The target is ThiS, a small sulfur carrier protein that serves in thiamin biosynthesis; the sequence shown may be one domain of it. The binder is an antibody Fv, a heavy chain (H:) paired with a light chain (L:).

Target sequence: MNVSVNGEPREFAAATTLDAVVATLTPARSGVAAAVNETVVPRTRWSGTALADGDRVEILTAVQGG
Starting binder: VH: QVQLVQSGAEVKKPGSSVKVSCKASGGTSSNLIMSWVRQAPGQGLEWMGWIDFGLNYPNYAQKFQGRVIITADESSNTAYMELNSLKSEDTAVYYCAKLDLIPDDDDDDTPVPVLGIWGQGTMVTVSS VL: DIVLTQTPLSLPVSLGDQASISCRSSQSLVDKDGNSYLHWYLQKPGQSPKLLIYKASNRASGVPDRFSGSGSGTDFTLKISRVEAEDLGVYFCSQTLGFRTFTFGAGTKLELK

Folding the sequences together gives this model.
């Protein structure tokens, strides 16, 4: 399936969840905010949020990434 | 304690480009996320986009997609906003603003973004 | 885009008056955990905007307690219990929900009668 991550097209396996997508950008578990299709997803809900083809994911970090 | 200092005022002709810089200084140990906002004379505020320095990937407001390029230099803590194909309607004060992620009030880990510290503004005048 | 509608657009006051400014959003600015994504700024003449209230009701550092914010969902209010000369300027509400598009209200000019 194809999703947008911070405006960049990315391909993931079917039923990939938001936590897996966040992990591709940062190892951080705090200081990270994520939204799917302009709706904020709390961190406790990331593993229960499966992405669909055409979804738009936005990720912001307070922790400096590599 | 963090301060944002922007480059000086610019006068440009229609069809040209402008590149405004915004340097963050002061003691910070966290990632910078810089947003750009403009204000035409006598008008309100218009968000242009942001860049997360750690991810080094910009996000643009739809209105500016294709005309704006937002970049970051982590080594100097400096963000840049370049606006191309300038028109007289682009005459405005251009602000950078640091995007803070404010922790949740309870035990939840959902930080809320807030535009905190703003730069002093850079006047860009587009006239023939 | 989320539309923020401020009322009034102009608010003439005498010093010492109470003042109340409304911001209405085209959609809820509160997530399911109760976090508010609505913020208030004051822009004094010739200055950059300065953060006044964040997350609907929290005063930014150095902001006097005569400023208070309230509201939830789509309706938010900024109140000034006793207007002082330094409070004059343009007040903007702003939202940061969804992270893709931040928007601002048109502003409310607080000015002397």
């Amino acid at each position: 399936m194809n999703v947008s991550v911070n405006g960049e097209p990315r391909e993931f396996a079917a039923a990939t969840t938001l936590d897996a997508v966040v992990a591709t950008l940062t190892p951080a578990r705090s200081g990270v905010a994520a939204a799917v299709n302009e709706t904020v997803v709390p961190r406790t809900r990331w593993s229960g949020t499966a992405l669909a083809d055409g979804d738009r994911v936005e990720i912001l970090t307070a922790v400096q990434g590599g | 304690q963090v301060q944002l200092v922007q480059s000086g005022a610019e006068v440009k002709k229609p069809g040209s480009s402008v590149k405004v810089s915004c340097k963050a200084s002061g003691g910070t140990s966290s990632n910078l996320i810089m947003s750009w906002v403009r204000q035409a004379p006598g008008q309100g505020l218009e968000w242009m986009g942001w860049i997360d320095f750690g991810l080094n990937y910009p996000n643009y407001a739809q209105k500016f997609q294709g005309r704006v390029i937002i970049t970051a230099d982590e080594s100097s803590n400096t963000a840049y906003m370049e606006l191309n194909s300038l028109k007289s309607e682009d005459t405005a004060v251009y602000y950078c603003a640091k995007l803070d992620l404010i922790p949740d009030d309870d035990d939840d880990d959902t930080p809320v973004p807030v535009l905190g510290i703003w730069g002093q503004g850079t006047m860009v005048t587009v006239s023939s | 885009d989320i539309v923020l509608t401020q009322t009034p657009l102009s608010l003439p006051v005498s010093l010492g008056d109470q003042a109340s400014i409304s911001c209405r959003s085209s959609q809820s600015l509160v997530d399911k955990d109760g976090n508010s994504y609505l913020h208030w700024y004051l822009q004094k003449p010739g200055q950059s905007p300065k953060l006044l209230i964040y997350k609907a009701s929290n005063r930014a550092s150095g902001v006097p307690d005569r400023f208070s914010g309230s509201g939830s969902g789509t309706d938010f209010t900024l109140k000034i219990s006793r207007v002082e000369a330094e409070d004059l300027g343009v007040y903007f509400c702003s939202q940061t929900l969804g992270f893709r598009t931040f928007t601002f209200g048109a502003g409310t000019k607080l000015e002397l009668k």

Structures and outcomes alike come from a prediction model here; no assay has measured any of them. Numbering simply counts along each chain. Binder residues carry the prefix H: or L:, and residues without a prefix belong to the target.

The site centers on two strand segments, V32 to A35 and E58 to T61, which offer small and greasy side chains such as A33 and L60. Around them lie charged residues (E38, R43, R45, E58) and the flexible tail, A62 to G66. A binder here has to cover a greasy middle and satisfy a charged, polar rim.

## Design 1: H:I33V/H:I102R/H:P111E

H:I33, in CDR-H1, rests on L60. Two mutations fall in CDR-H3, where H:P111 lies against G31 and V32 and H:I102 has no lasting contact. Versus the starting design, the triple mutant is predicted to bind better, so it becomes the best design so far. H:E111 now touches S30, hydrogen-bonds to the backbone of G31 and forms a salt bridge with R43. H:V33 only grazes T61, and H:R102 still reaches nothing. An acid facing R43 is a plausible benefit, but the whole pose shifts and the three mutations are not separated.

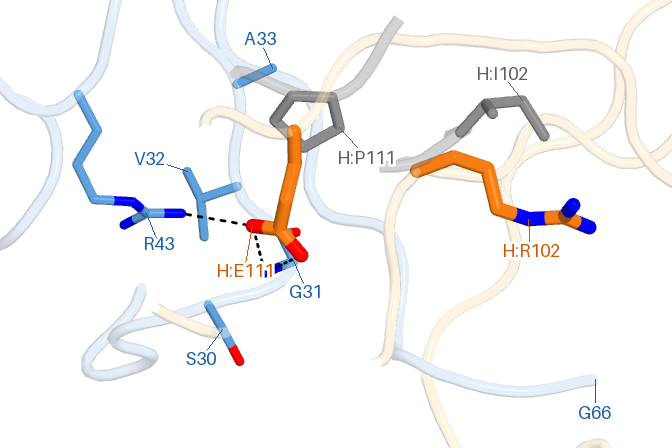
H:P111E and H:I102R, with the old side chains in gray, the new ones in orange and target residues including G31, V32 and R43 in blue. Only one of the repeated predictions is pictured each time, with dashes for its possible hydrogen bonds; the text follows the consensus of the predictions, so the two can differ.

## Design 2: H:Y57Q/L:N35S/L:Y37K

H:Y57, in CDR-H2, lies against N6 and G7, hydrogen-bonds to their backbone and also bonds to E58. In CDR-L1, L:Y37 covers V40 while L:N35 grazes P42. Introduced into this binder, the three mutations are a predicted setback for binding, and the previous design stays the reference. H:Q57 keeps only N6, while L:S35 and L:K37 hold no lasting contact. The shorter glutamine probably cannot replace the tyrosine's combined reach to N6, G7 and E58, though the light-chain changes may contribute.

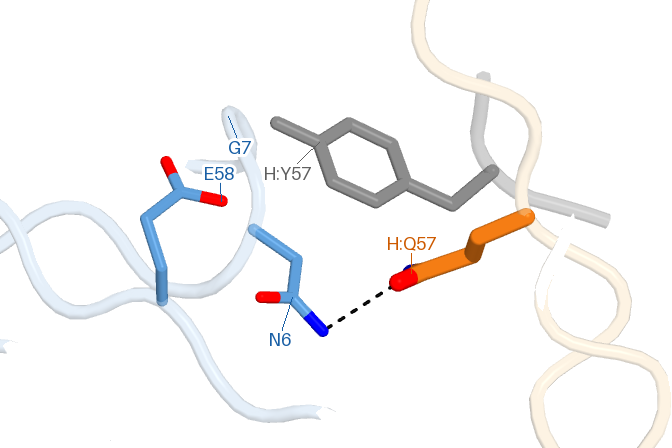
H:Y57Q beside N6, G7 and E58.

## Design 3: H:P113L/L:F99I

H:P113, in CDR-H3, has no steady partner. L:F99, in CDR-L3, spreads over A33, A34, A35, V40, E58 and L60. Binding to the target is what is examined for this double mutant, and the predicted result is a gain over the best design so far; it is carried forward. H:L113 now sits on A33 and L60. L:I99 gives up A33 and A34 but touches E38 and pairs with it backbone to backbone. The new leucine probably helps by adding greasy contact at the center, though its share cannot be told from that of L:F99I.

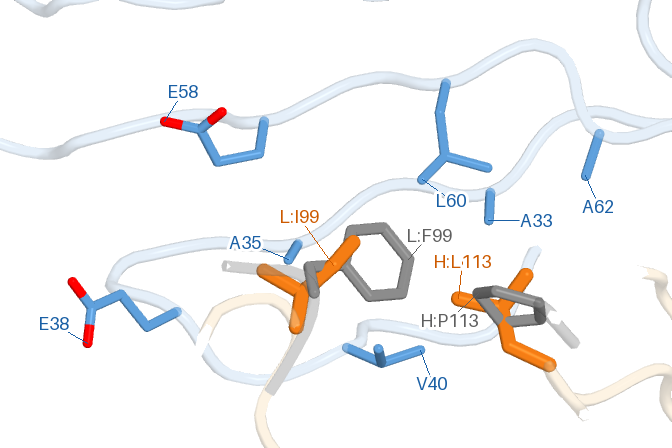
L:F99I and H:P113L, near A33, A35, E38 and L60.

## Design 4: H:L55F/H:D100E

H:L55, in CDR-H2, touches T61. H:D100, in CDR-H3, skims V63 and G65. What is modeled in this case is a larger greasy side chain plus a longer acid, and the pair appears to enhance predicted binding, giving a new best design so far. H:F55 reaches L25, I59 and L60, whereas H:E100 still makes only light contact with the tail. The broad aromatic face of phenylalanine likely suits this greasy patch. Elsewhere L:R100 gains a salt bridge with E38, and H:E111 loses its own with R43.

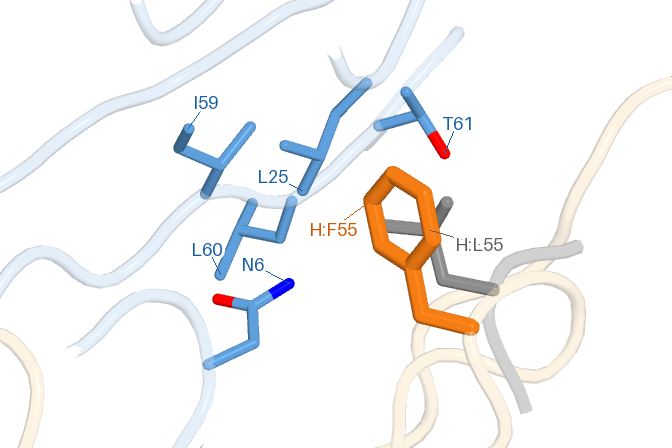
H:L55F, near L25, I59 and L60.

## Design 5: H:K98S/L:L97Q/L:R100Y

H:K98, at the start of CDR-H3, hydrogen-bonds to the backbone of V63. In CDR-L3, L:L97 covers T39 and pairs backbone to backbone with V40, and L:R100 holds E38 through a salt bridge. Carrying these three mutations, the binder is predicted to bind far worse than the best design so far, which is kept. H:S98 reaches nothing. L:Q97 keeps the V40 pairing but leaves T39, and L:Y100 swaps its salt bridge for a hydrogen bond to E58. Losing two positively charged side chains that had partners is a likely part of the cost.

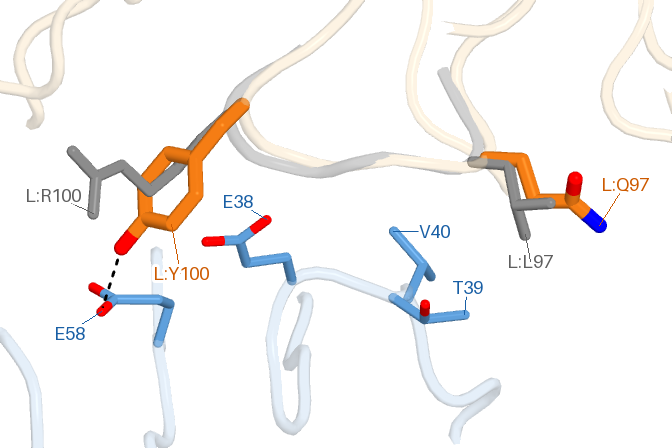
L:L97Q and L:R100Y, near E38, T39, V40 and E58.

## Design 6: H:L101R/L:L97F

H:L101, in CDR-H3, nestles among G31, V32 and A62 and pairs backbone to backbone with A62. L:L97 again covers T39 and pairs with V40. Versus the best design so far, this double mutant is computed to bind far worse, and it is dropped. The model cannot place either new side chain reliably, so there are no new contacts to read. A charged arginine in the greasy pocket of H:L101 is a reasonable suspect, but not a proven one.

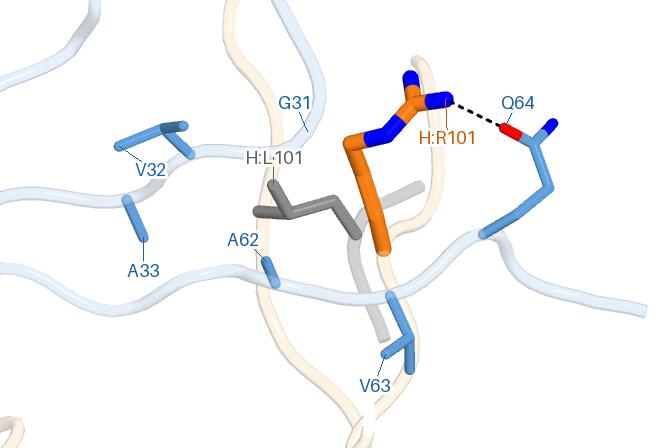
H:L101R, near G31, V32, A33 and A62.

## Design 7: H:S29F/L:G98S

H:S29, in CDR-H1, touches nothing steadily. L:G98, in CDR-L3, just brushes E38. Introduced into this binder, the two mutations are a predicted improvement for binding, and the design is taken forward. H:F29 now lies on G66, at the end of the target's tail, while L:S98 brushes E38 as the glycine did. The added contact with the tail is the likelier source of the gain. H:N31 also settles on T61, and H:Y57 leaves G7.

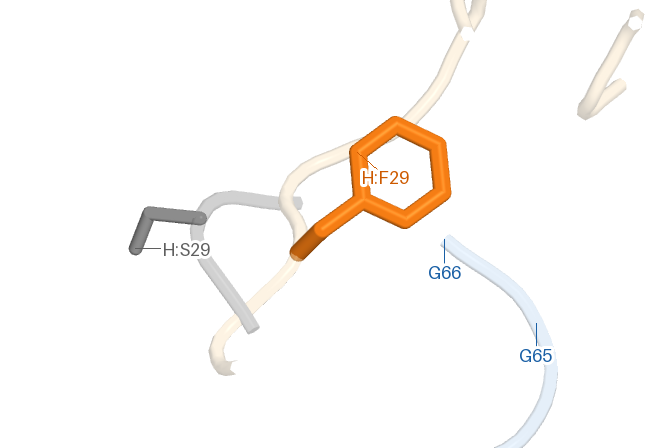
H:S29F, beside G65 and G66.

## Design 8: H:L115F/L:A56G/L:T101S

None of these positions, in CDR-H3, CDR-L2 and CDR-L3 respectively, has a steady contact with the target. Binding to the target is what is examined for the triple mutant, and the predicted result is a gain over the best design so far, which it replaces. The new residues touch nothing either. Elsewhere H:K98 adds a hydrogen bond to the backbone of G65, while H:D104 leaves Q64 and L:I99 leaves V40. The contacts do not explain the gain; any effect would have to be indirect.

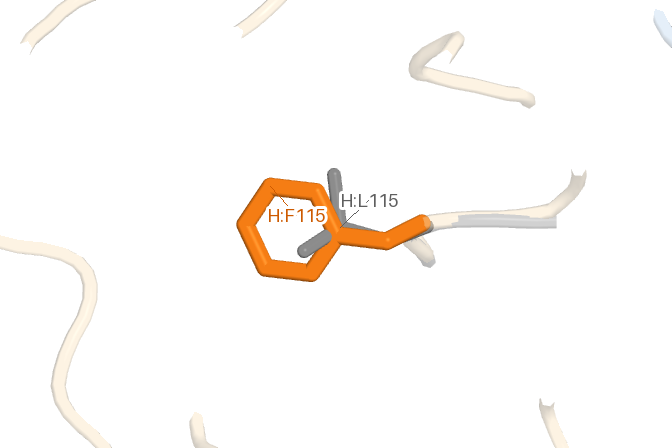
H:L115F, with no target residue close enough to be drawn.

## Design 9: H:F55Y/L:I99F

H:F55 covers L25, I59 and L60. L:I99 touches A35, E38, E58 and L60 and pairs with the backbone of E38. What is modeled in this case is a hydroxyl added at one position and a phenylalanine returned to the other, and the pair appears to impair predicted binding; the best design so far stands. Yet H:Y55 keeps its contacts and adds a hydrogen bond to T61, and L:F99 touches more residues than before. The cost may lie elsewhere: H:Y57 loses its hydrogen bond to E58, and L:D31 its salt bridge with R45.

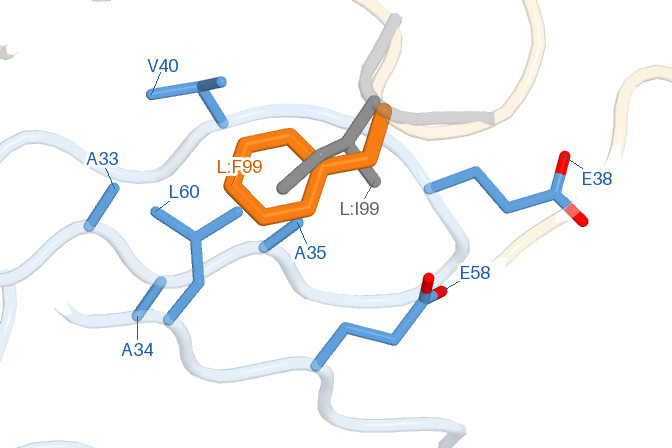
L:I99F, near A33, A35, E38, V40 and L60.

## Design 10: H:G27L/H:L99I/L:I99F

H:G27, in CDR-H1, grazes G66, and H:L99, in CDR-H3, grazes A62 and V63. L:I99 has the contacts just described. Carrying these mutations, the binder is predicted to bind far worse than the best design so far and is set aside. H:L27 finds no partner, H:I99 keeps only V63, and L:F99 again spreads to A33 and V40. H:Y57 once more loses E58, and H:K98 loses G65. Lost polar contacts may matter more than the wider aromatic one, but no single mutation can be blamed.

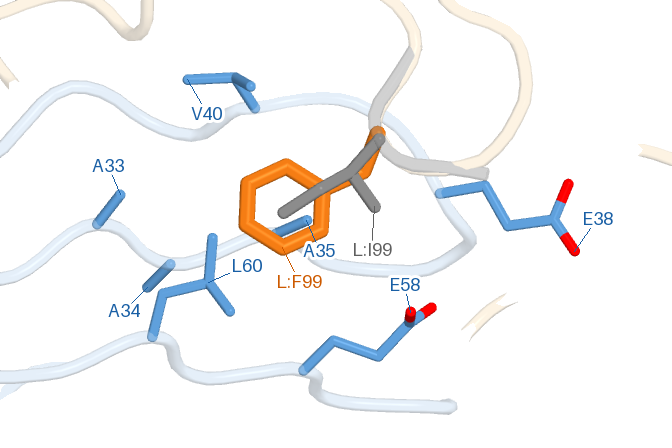
L:I99F in this second combination, near A33, A35, E38, V40 and L60.

## Design 11: H:D109T/H:L113F

Both residues are in CDR-H3: H:D109 forms a salt bridge with R43, and H:L113 sits on A33 and L60. Versus the best design so far, this double mutant is computed to bind far worse, and it goes no further. H:T109 merely grazes R43. H:F113 keeps both old contacts and adds A62. Because threonine carries no charge, the lost salt bridge is a likely cause, although the bulkier phenylalanine may also disturb the fit.

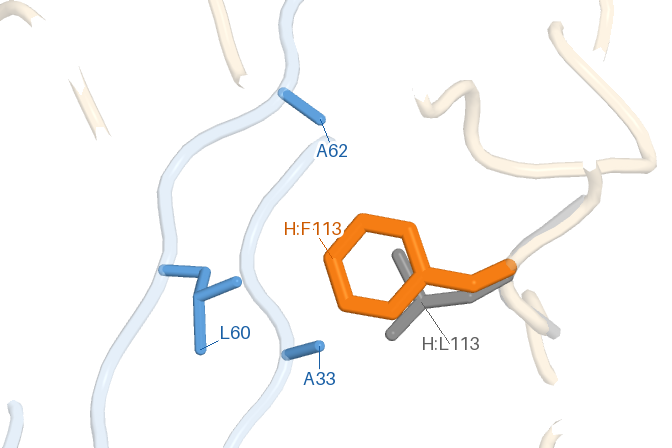
H:L113F, near A33, L60 and A62.

## Design 12: L:K32S/L:Y37N/L:F102M

In CDR-L1, L:K32 sits near R45, positive beside positive, and L:Y37 covers V40. L:F102, in CDR-L3, touches nothing. Introduced into this binder, the three mutations are a predicted neutral change for binding, so the best design so far is retained. L:S32 rests on R45 and bonds to it through its own backbone, while L:N37 and L:M102 make no steady contact. Relief of the like charges may offset the lost cover on V40.

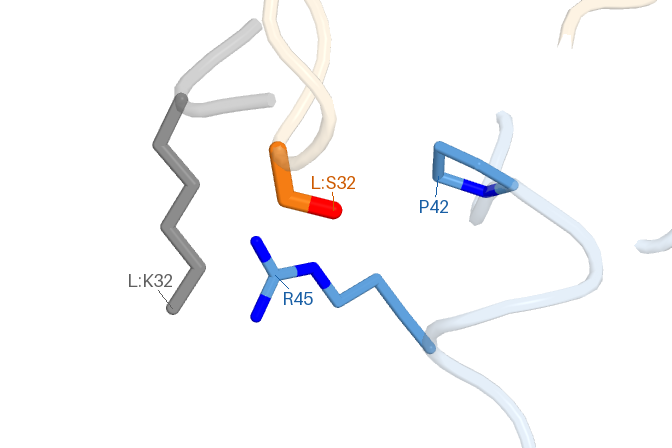
L:K32S, near P42 and R45.

## Design 13: H:Y57L/L:L97E

H:Y57 touches N6 and E58 and hydrogen-bonds to E58. L:L97 covers T39 and pairs with the backbone of V40. Binding to the target is what is examined for this double mutant, and the predicted result is a loss relative to the best design so far, which remains. H:L57 keeps N6 but not E58, and L:E97 keeps V40 but not T39. Leucine has no hydroxyl to bond with E58, a likely part of the loss.

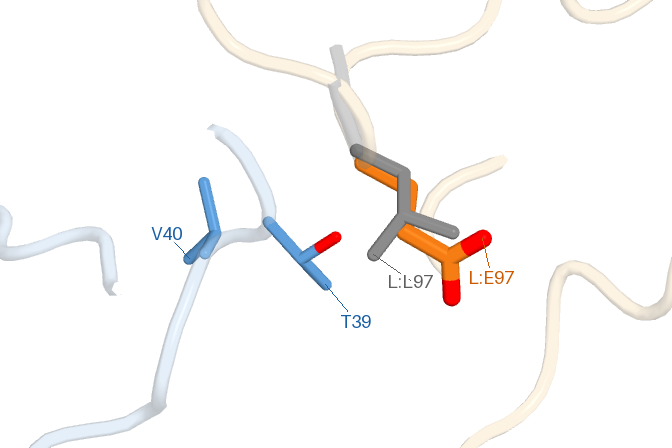
L:L97E, beside T39 and V40.

## Design 14: H:F29Q/L:Y37F/L:L97R

H:F29 lies on G66, L:Y37 on V40 and L:L97 on T39, with its backbone paired to V40. What is modeled in this case is two polar replacements and one lost hydroxyl, and together they appear to impair predicted binding; the design is not kept. H:Q29 touches nothing steadily, L:F37 holds V40 and adds P42, and L:R97 keeps only the backbone pairing. The lost greasy contacts at H:29 and L:97 are the likelier causes.

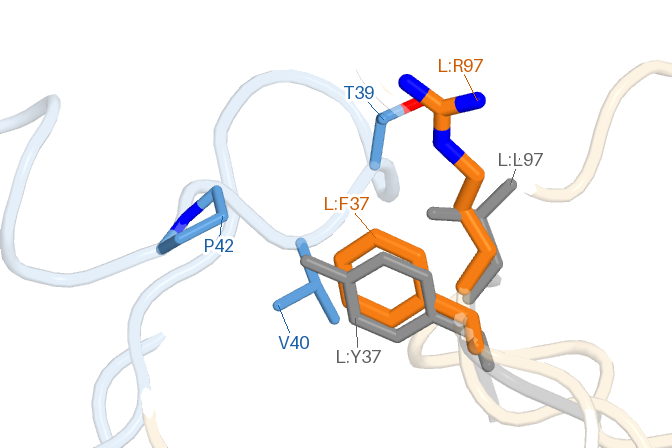
L:L97R and L:Y37F, near T39, V40 and P42.

## Design 15: H:N31M/H:L101F/L:I99Y

H:N31, in CDR-H1, touches T61 and hydrogen-bonds to its backbone. H:L101 fills the space among G31, V32, A33 and A62, and L:I99 pairs with E38. Carrying these mutations, the binder is predicted to bind far worse than the best design so far, which is kept. H:M31 gains A62 and V63 but loses the hydrogen bond. H:F101 also touches Q64, and its backbone pairing moves from A62 to V63 and G65. L:Y99 leaves E58 and L60. The larger side chain at H:101 may force that change in pairing.

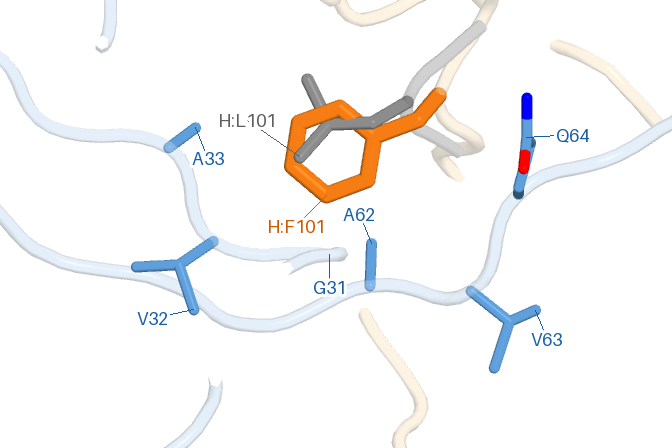
H:L101F, near V32, A33, A62 and Q64.

## Design 16: H:L99A/L:D33Y/L:S98A

L:D33, in CDR-L1, forms a salt bridge with R45; H:L99 and L:S98 make only light contacts. Versus the best design so far, this triple mutant is computed to bind far worse, so it is rejected. H:A99 and L:A98 graze the same residues as before. L:Y33 touches P42 and R45 without the salt bridge, and L:D31 loses its own with R45. Removing an acid that faces an arginine is the likeliest reason.

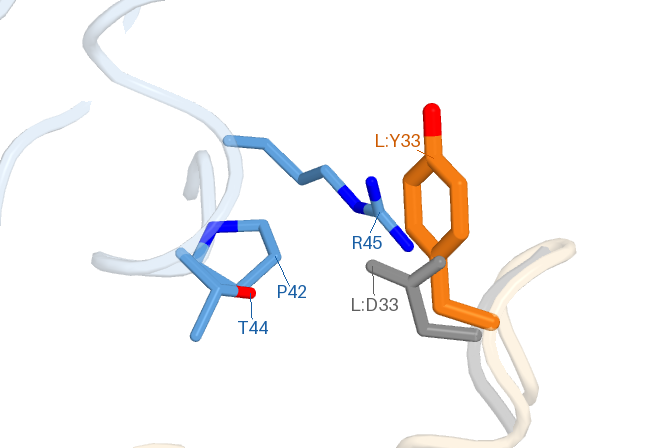
L:D33Y, near P42, T44 and R45.

## The best design and what the target wants

The best design overall is the one carrying H:L115F/L:A56G/L:T101S on top of the earlier gains. It is predicted to bind far better than the starting design, with a confidently modeled interface.

Final binder: VH: QVQLVQSGAEVKKPGSSVKVSCKASGGTFSNLVMSWVRQAPGQGLEWMGWIDFGFNYPNYAQKFQGRVIITADESSNTAYMELNSLKSEDTAVYYCAKLELRPDDDDDDTEVLVFGIWGQGTMVTVSS VL: DIVLTQTPLSLPVSLGDQASISCRSSQSLVDKDGNSYLHWYLQKPGQSPKLLIYKGSNRASGVPDRFSGSGSGTDFTLKISRVEAEDLGVYFCSQTLSIRSFTFGAGTKLELK

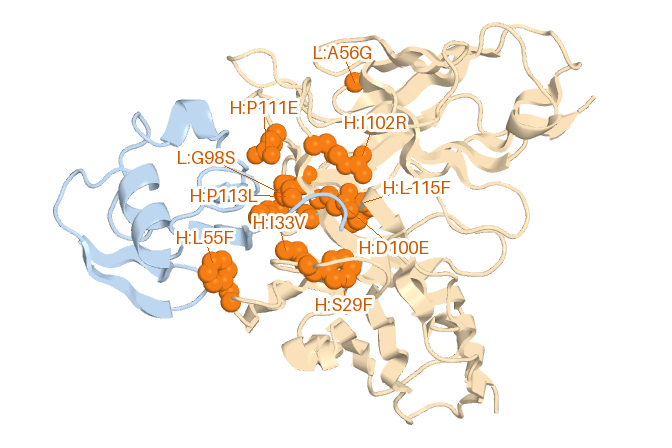
The whole final complex, with the target in pale blue, the binder in pale orange and the side chains that differ from the start as orange spheres.

The predictions favor greasy side chains of the right size at the center. Leucine at H:101 looks demanding, since arginine and phenylalanine both come with large losses. H:113 favors leucine over proline, and probably over phenylalanine. At L:99, isoleucine accompanies a gain, while phenylalanine and tyrosine accompany losses despite broad contact, so more contact is not automatically better. H:55 suits phenylalanine, and H:29 seems to prefer it to a polar residue. L:97 favors leucine; every replacement tried there sits in a weaker design.

The rim calls for matched charge and polarity. Acids at H:109, L:31 and L:33 face R43 and R45, H:K98 holds the backbone of the tail, and tyrosine at H:57 serves N6 and E58 better than glutamine or leucine appears to. L:37 looks more forgiving, since asparagine there is part of a design predicted to be on par.

What to avoid is charge in the greasy center, bulk where leucine or isoleucine already fits, and the loss of acids facing the arginines. Nearly all these lessons come from mutations made together, so they are best taken as leads to test one at a time.